Engineer: The target is a bacterial HypC/HybG/HupF family hydrogenase formation chaperone.

Target sequence: MCLAIPSKIVEIDNFRAMVDVYGARREINLMLMPEEVGIGDYVLVHAGFAIQKIEQEPAHEALKVISALIEDAGKEIDPQNASSRDMDGDSSTGSG

Starting binder: GPLEVNPEGLTEREIARAFERFARPMEQAGVPTLRDLRRRRARAGGEEARELDRIMRSLERMIRGARQIIAALEAGDPDRAKRIARRLLQ

Modelled complex:
């Protein structure tokens, strides 16, 4: 995954932190952060590292886009509709 | 659910704004982070150097992807921006 995912810090232990993402918990690394963070702060997470603090409203907006992309991708790979996937726009990108 | 926004129900302009607000924070965070990693990499050896190289390559892909999304939006092609964003999710 090449995205940065907005995540809420729920625990901190030195350079390790637990974040909440879509209701799921995962461990991330704080060593790349340019500033201190606390419990309740939102951070952008890339490749298991927090890279920047982000405000709550921008974080919420980004998560809406990510969730819409995940939902849309799920519909395209639904096995019950797999036989009609050739309608994915010019998804002939299989050749590109 | 809380994410009932249907991208197909939005105007092209609304879709473009949504993707721009999605991609710009990634570039804005990624560029200074990569700069910091390059400084650390210059002083690293062994295992640390290999770890930093992996992180730097991943960030470079993220920054390129974010820039491609922004470029697609500036070209008036939100469908291409969406396709790029979906690829980055993989």
């Amino acid at each position: 995954m090449c995205l940065a995912i907005p995540s809420k810090i729920v625990e901190i232990d030195n350079f390790r932190a637990m974040v909440d993402v879509y209701g799921a918990r995962r461990e991330i690394n704080l060593m790349l952060m340019p500033e201190e963070v606390g419990i309740g702060d939102y951070v952008l997470v890339h490749a298991g590292f927090a890279i920047q603090k982000i405000e709550q409203e921008p974080a919420h907006e980004a998560l809406k886009v990510i969730s819409a992309l995940i939902e849309d991708a799920g519909k395209e790979i639904d096995p019950q509709n797999a036989s009609s996937r050739d309608m994915d726009g010019d998804s002939s990108t299989g050749s590109g | 659910g809380p994410l009932e926004v249907n991208p197909e129900g939005l105007t092209e302009r609304e879709i473009a704004r949504a993707f721009e607000r999605f991609a710009r924070p990634m570039e804005q965070a990624g560029v200074p982070t990569l700069r910091d990693l390059r400084r650390r990499r210059a002083r690293a050896g062994g295992e640390e150097a290999r770890e930093l190289d992996r992180i730097m390559r991943s960030l470079e892909r993220m920054i390129r992807g974010a820039r491609q999304i922004i470029a697609a939006l500036e070209a008036g092609d939100p469908d291409r921006a969406k396709r790029i964003a979906r690829r980055l999710l993989q």

All structures and effects on binding here are computed estimates, not measurements.

The first candidate mutates the binder's Phe19, which touches target Val65 and Leu69, and Leu89, which touches target Leu3, Leu69 and Ile70. Is predicted binding worse or better with Phe19Leu/Leu89Phe?

Analyst: Worse, so the start remains the parent sequence. Leu19 keeps only target Val65, while Phe89 meets target Met1, Leu3 and Ile66. The binder shifts, and its Lys82 loses a salt bridge to target Asp72. A looser hold on that target helix may be responsible.

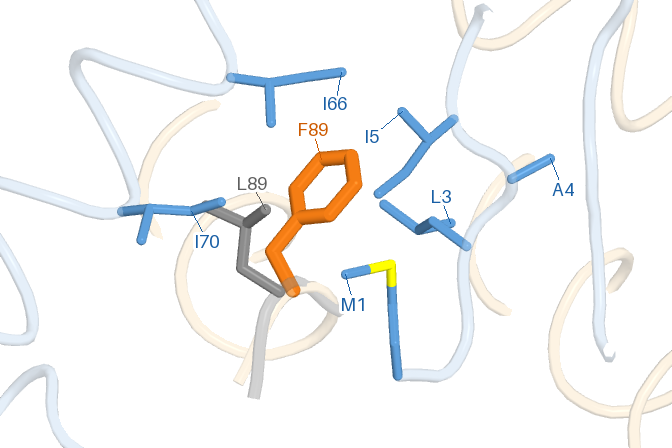
Leu89Phe, old side chain gray and new orange, with target residues including Met1, Leu3 and Ile66 in blue. Throughout, dashed lines are the polar contacts of just the one model drawn; only those that persist from model to model count as bonds in the text.

Engineer: Binder Leu59 and Met62 both touch target His46, and Met62 also reaches target Cys2 and Ala4. Briefly: Leu59Arg/Met62Arg and predicted binding?

Analyst: Impairs it greatly. No reliable bound arrangement emerges, probably because this largely nonpolar patch accommodates positive charges poorly.

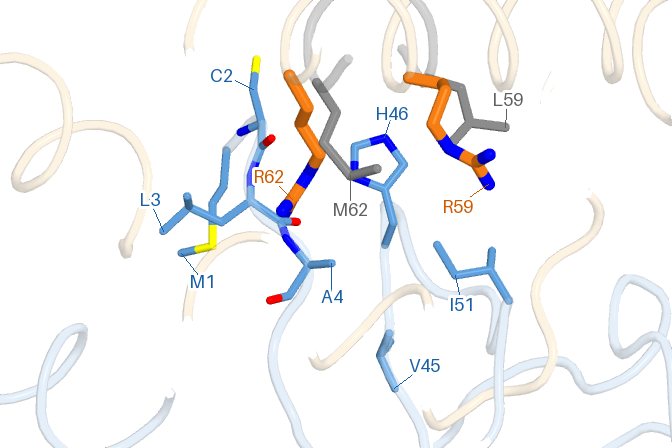
Leu59Arg/Met62Arg overlaid on the parent's pose, near target Cys2, Ala4 and His46.

Engineer: Binder Leu88 rests against target Cys2 and Leu3, with a backbone hydrogen bond to Cys2. Does Leu59Lys/Leu88Ser lose or gain predicted affinity?

Analyst: It loses a great deal, and the binder cannot be placed with confidence. Either the charge beside target His46 or the loss of leucine packing could be responsible.

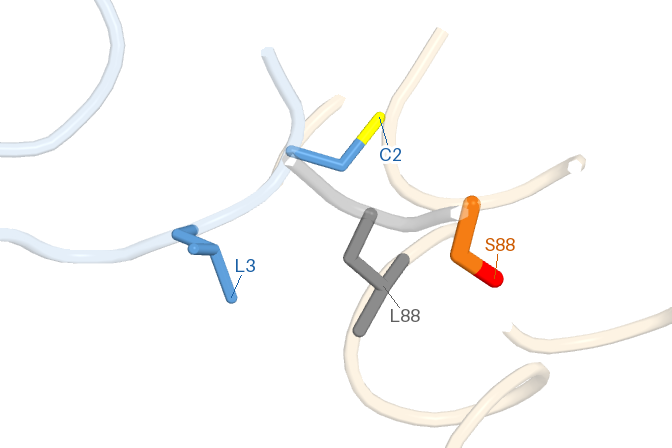
Leu88Ser overlaid on the parent's pose, beside target Cys2 and Leu3.

Engineer: The binder's own Leu3 lies in a loop without lasting target contact. Judge Leu3Met/Leu88Phe: does modelled binding drop?

Analyst: Yes, sharply. Met3 stays unengaged and Phe88 keeps the leucine's contacts, but binder Met62 loses target Cys2 and binder Leu89 loses target Leu3. The ring may disturb its neighbors' packing.

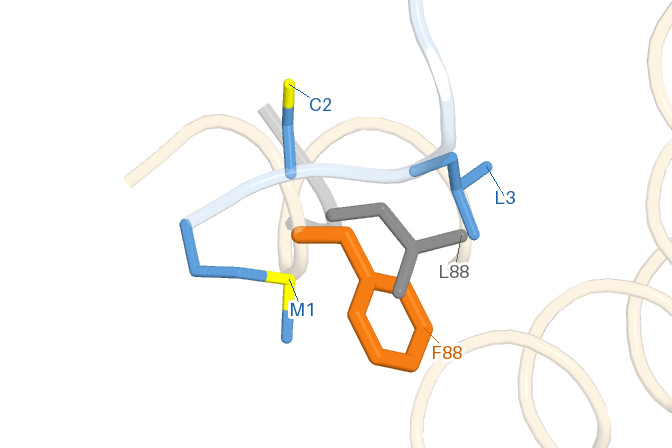
Leu88Phe beside target Met1, Cys2 and Leu3.

Engineer: In the binder's first helix, Met26 contacts target Leu3 and Ala4; in its second, Glu51 grazes target Phe49. Is predicted binding worse or better with Met26Leu/Glu51Asp?

Analyst: Far worse, with no dependable pose. Branched leucine may fit poorly, or aspartate may weaken the helix, but their effects cannot be separated.

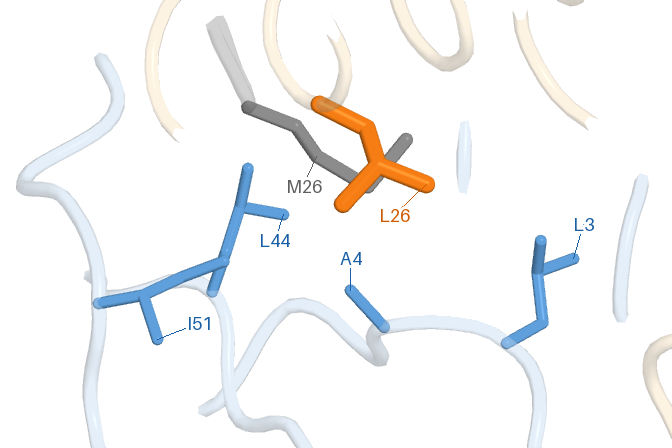
Met26Leu near target Leu3, Ala4, Leu44 and Ile51.

Engineer: Binder Ser58 lies against target His46, hydrogen-bonding to it through both backbone and side chain. Briefly: Ser58Arg/Leu88Phe and computed binding?

Analyst: Impairs it severely, leaving the binder's placement uncertain. Both candidates containing Phe88 fare badly, which casts suspicion on that ring without isolating it.

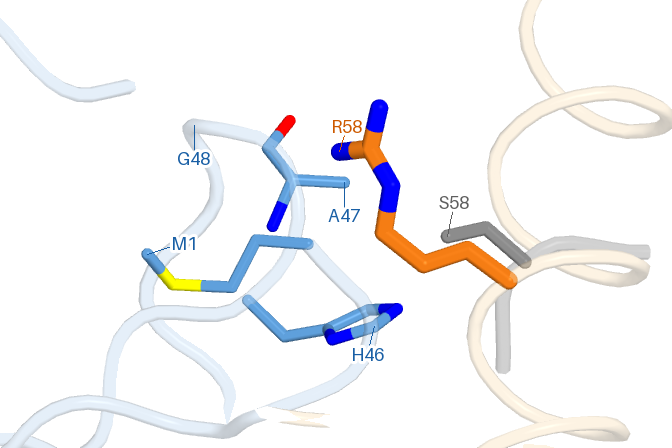
Ser58Arg overlaid on the parent's pose, near target His46, Ala47 and Gly48.

Engineer: Binder Ile15 has no consistent target contact, while Met26 touches target Leu3 and Ala4. Does Ile15Leu/Met26Asn lose or gain expected affinity?

Analyst: It gains, and becomes the parent sequence. Leu15 remains unengaged, but Asn26 touches target Ala4 and hydrogen-bonds to its backbone. The pose shifts, bringing binder Phe22 to target Ala62 and binder Met62 to target Ile51. The short amide plausibly helps by satisfying a polar backbone group.

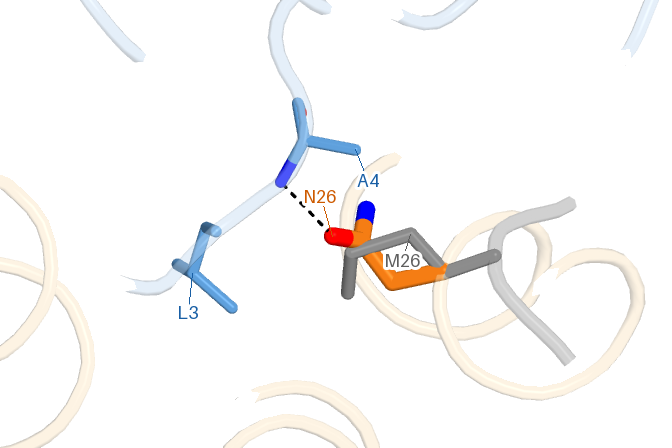
Met26Asn beside target Leu3 and Ala4.

Engineer: Binder Met62 now touches target Cys2, Leu3, Ala4, His46 and Ile51; binder Arg80 has no regular target partner. Judge Met62Lys/Arg80Lys: does predicted binding drop?

Analyst: Yes, steeply, and no trustworthy pose remains. Lysine is long and flexible like methionine, but burying its charge here is probably costly.

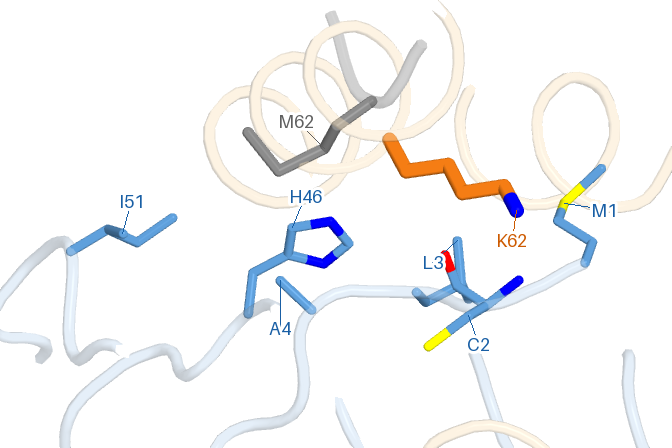
Met62Lys among target Cys2, Leu3, Ala4, His46 and Ile51.

Engineer: Binder Phe22 sits against target Leu3, Ala62 and Ile66, while Pro32, in the same binder helix, makes no persistent contact. Is modelled binding worse or better with Phe22Tyr/Pro32Ala?

Analyst: Better, so both mutations join the parent sequence. Tyr22 preserves the ring's contacts and adds a hydrogen bond to target Ala4's backbone. As the pose adjusts, binder Ile69 reaches target Leu3 and binder Arg86 meets target Asp72. The hydroxyl may explain the gain, though Ala32, still unengaged, could steady the helix by replacing proline.

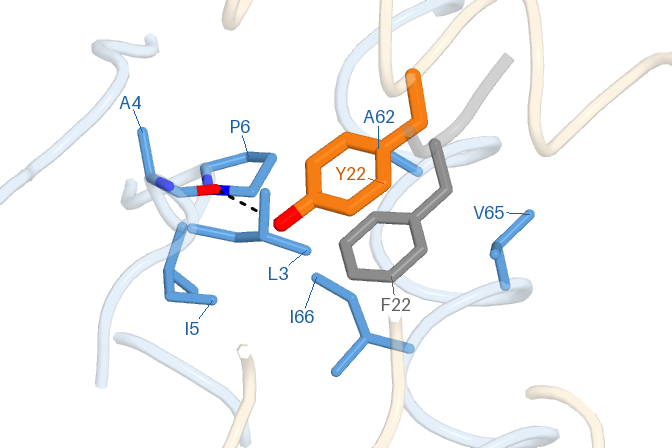
Phe22Tyr near target Leu3, Ala4, Ala62 and Ile66.

Engineer: Binder Ala29 touches target Ile51 and Gln52, and Ser58 still bonds to target His46. Briefly: Ala29Thr/Ser58Leu and predicted binding?

Analyst: Impairs it greatly. Thr29 keeps the same partners, Leu58 retains only the backbone bond, and the binder shifts. These contacts alone do not explain so large a loss.

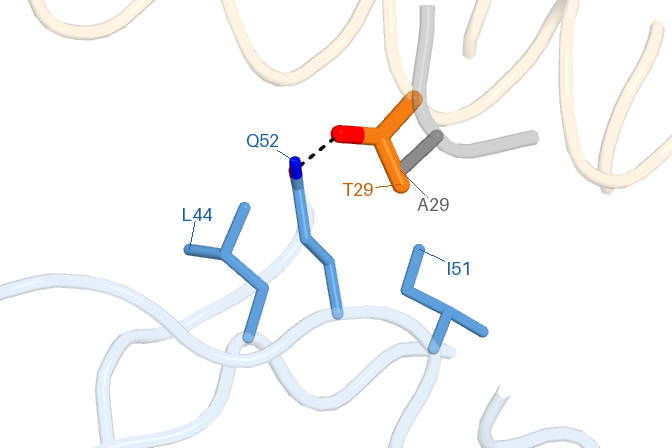
Ala29Thr beside target Leu44, Ile51 and Gln52.

Engineer: Binder Leu15 now reaches target Val65, and Leu59 rests on target His46. Does Leu15Trp/Leu59Tyr lose or gain computed affinity?

Analyst: Neither, appreciably, so the parent sequence stays. Trp15 adds target Leu69; Tyr59 adds target Ala47 and Ile51 and hydrogen-bonds to His46's backbone. However, the pose moves and binder Ser58 loses its packing against His46, possibly offsetting the additions.

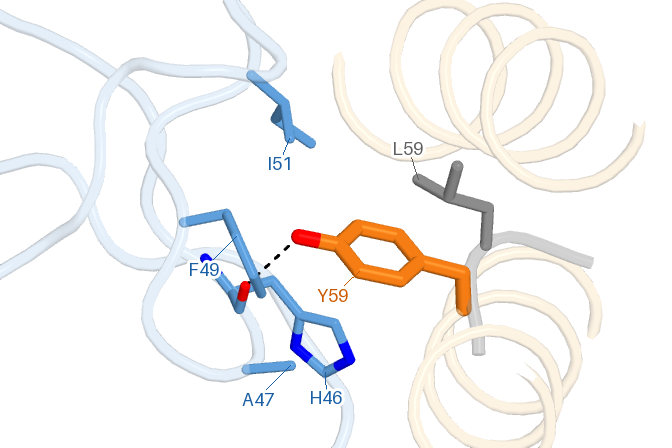
Leu59Tyr near target His46, Ala47, Phe49 and Ile51.

Engineer: Binder Phe19 still spans target Val65 and Leu69, with Ser58 at target His46. Judge Phe19Leu/Ser58Arg: does predicted binding drop?

Analyst: No, it holds about steady, and neither mutation is adopted. Leu19 gives up target Leu69. Arg58 keeps the backbone bond and trades serine's other contacts for packing against target Ala47, suggesting that serine's hydroxyl is dispensable.

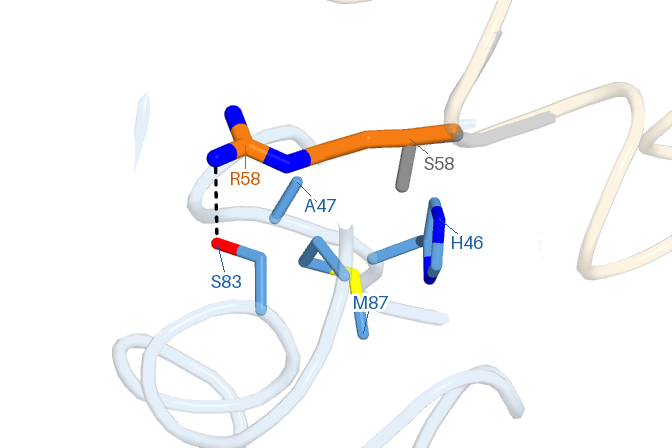
Ser58Arg near target His46 and Ala47.

Engineer: Binder Met62 and Leu88 both cover target Cys2 and Leu3, with Met62 also touching target Ala4 and His46. Is expected binding worse or better with Met62His/Leu88Asp?

Analyst: Far worse. His62 hydrogen-bonds to target Cys2's backbone, but Asp88 loses its backbone bond there, merely touching target Met1 and Cys2. Both release target Leu3 in a shifted pose. Polar side chains probably cover this nonpolar surface poorly.

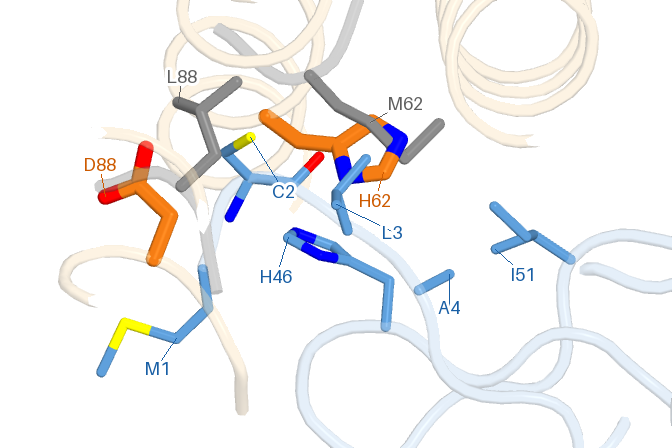
Met62His/Leu88Asp near target Met1, Cys2, Leu3 and His46.

Engineer: Back to binder Phe19, on target Val65 and Leu69, and Ser58, on target His46. Briefly: Phe19Ile/Ser58Arg and modelled binding?

Analyst: Essentially no effect; the parent sequence stands. Ile19 keeps only target Leu69, while Arg58 again holds the backbone bond and touches target Ala47. A smaller hydrophobic residue appears sufficient at binder position 19.

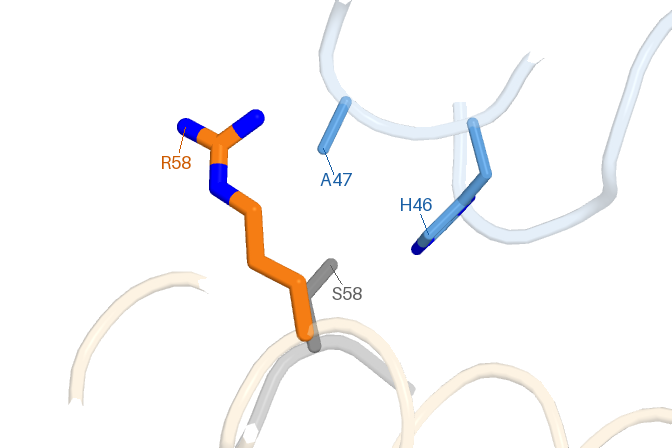
Ser58Arg beside target His46 and Ala47.

Engineer: Binder Glu8, in a loop, brushes target Glu71, and Ala29 contacts target Ile51 and Gln52. Does Glu8Lys/Ala29Tyr lose or gain predicted affinity?

Analyst: Neither to speak of, so it is not kept. Lys8 only skims target Lys64, Ser67 and Glu71. Tyr29 exchanges target Ile51 for Leu44, and binder Asn26 loses packing against target Ala4. The ring seems to fit without adding much.

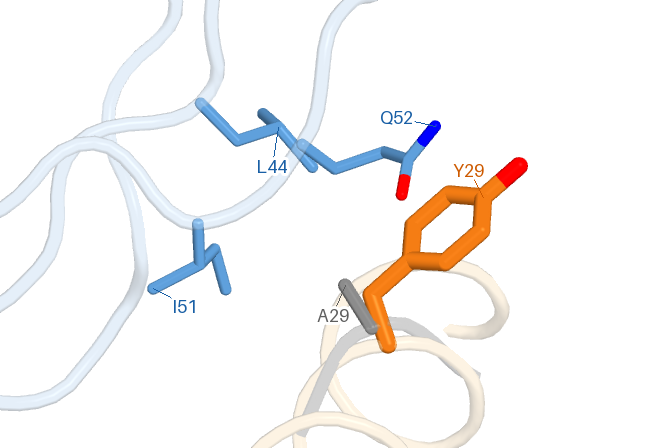
Ala29Tyr near target Leu44, Ile51 and Gln52.

Engineer: Binder Pro25, in the first helix, only grazes target Leu44 and Gln52, while Phe19 touches target Val65 and Leu69. Judge Phe19Leu/Pro25Met: does computed binding drop?

Analyst: No, it climbs, making this the parent sequence. Met25 settles against target Leu44 and Pro58, Leu19 keeps target Val65, and binder Asn26 moves its packing from target Ala4 to Leu3. Earlier candidates with Leu19 show no gain, so methionine's reach or proline's removal is the likelier cause, though Pro25Met never appears alone.

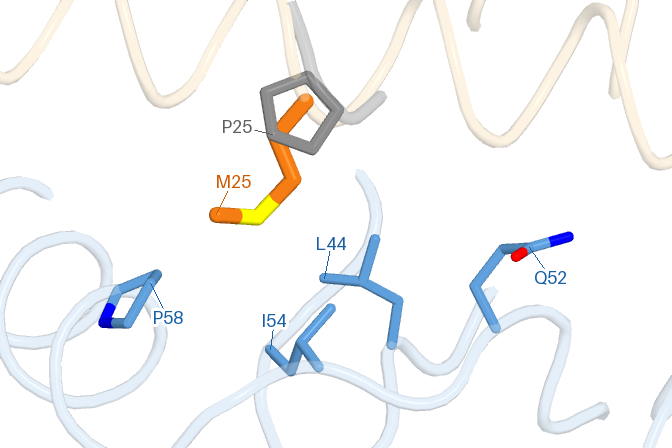
Pro25Met near target Leu44, Gln52, Ile54 and Pro58.

Engineer: Which design ranks best overall?

Analyst: The one carrying Ile15Leu/Phe19Leu/Phe22Tyr/Pro25Met/Met26Asn/Pro32Ala. It is predicted to bind far better than the start, with a confidently modelled interface.

Final sequence: GPLEVNPEGLTERELARALERYARMNEQAGVATLRDLRRRRARAGGEEARELDRIMRSLERMIRGARQIIAALEAGDPDRAKRIARRLLQ

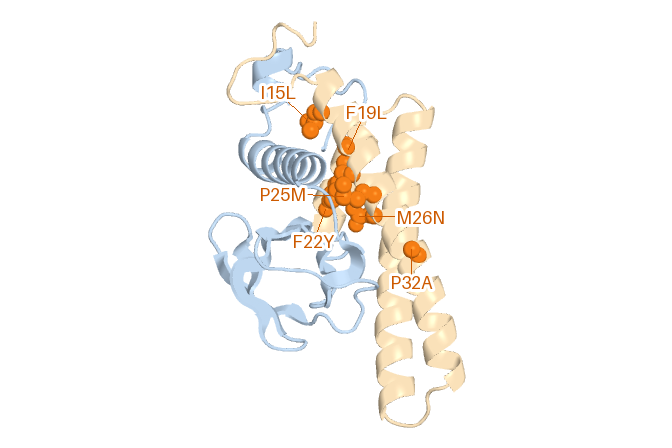
The final complex, target pale blue and binder pale orange, with side chains that differ from the start as orange spheres.

Engineer: What does this target want from a binder?

Analyst: The predictions favor enclosing the target's Cys2, Leu3 and Ala4 with nonpolar side chains while hydrogen-bonding to their backbone. Binder Met62, Leu88 and Leu89 supply the packing, Leu88 pairs backbone to backbone, and Tyr22's hydroxyl and Asn26's amide bond to target Ala4.

Around that core, they favor methionine at binder position 25 against target Leu44 and Pro58, hydrophobic residues at 15 and 19 along the target's helix, and a first helix without prolines at 25 and 32. Binder Arg21 and Arg86 provide salt bridges to target Glu61 and Asp72. Serine or arginine is tolerated at binder position 58, leucine or tyrosine at 59, and alanine or tyrosine at 29.

Because the mutations come in pairs, individual blame is tentative. Still, the predictions favor avoiding positive charge at binder positions 59 and 62, replacements for Leu88, and the pairs Met26Leu/Glu51Asp, Ala29Thr/Ser58Leu and Phe19Leu/Leu89Phe.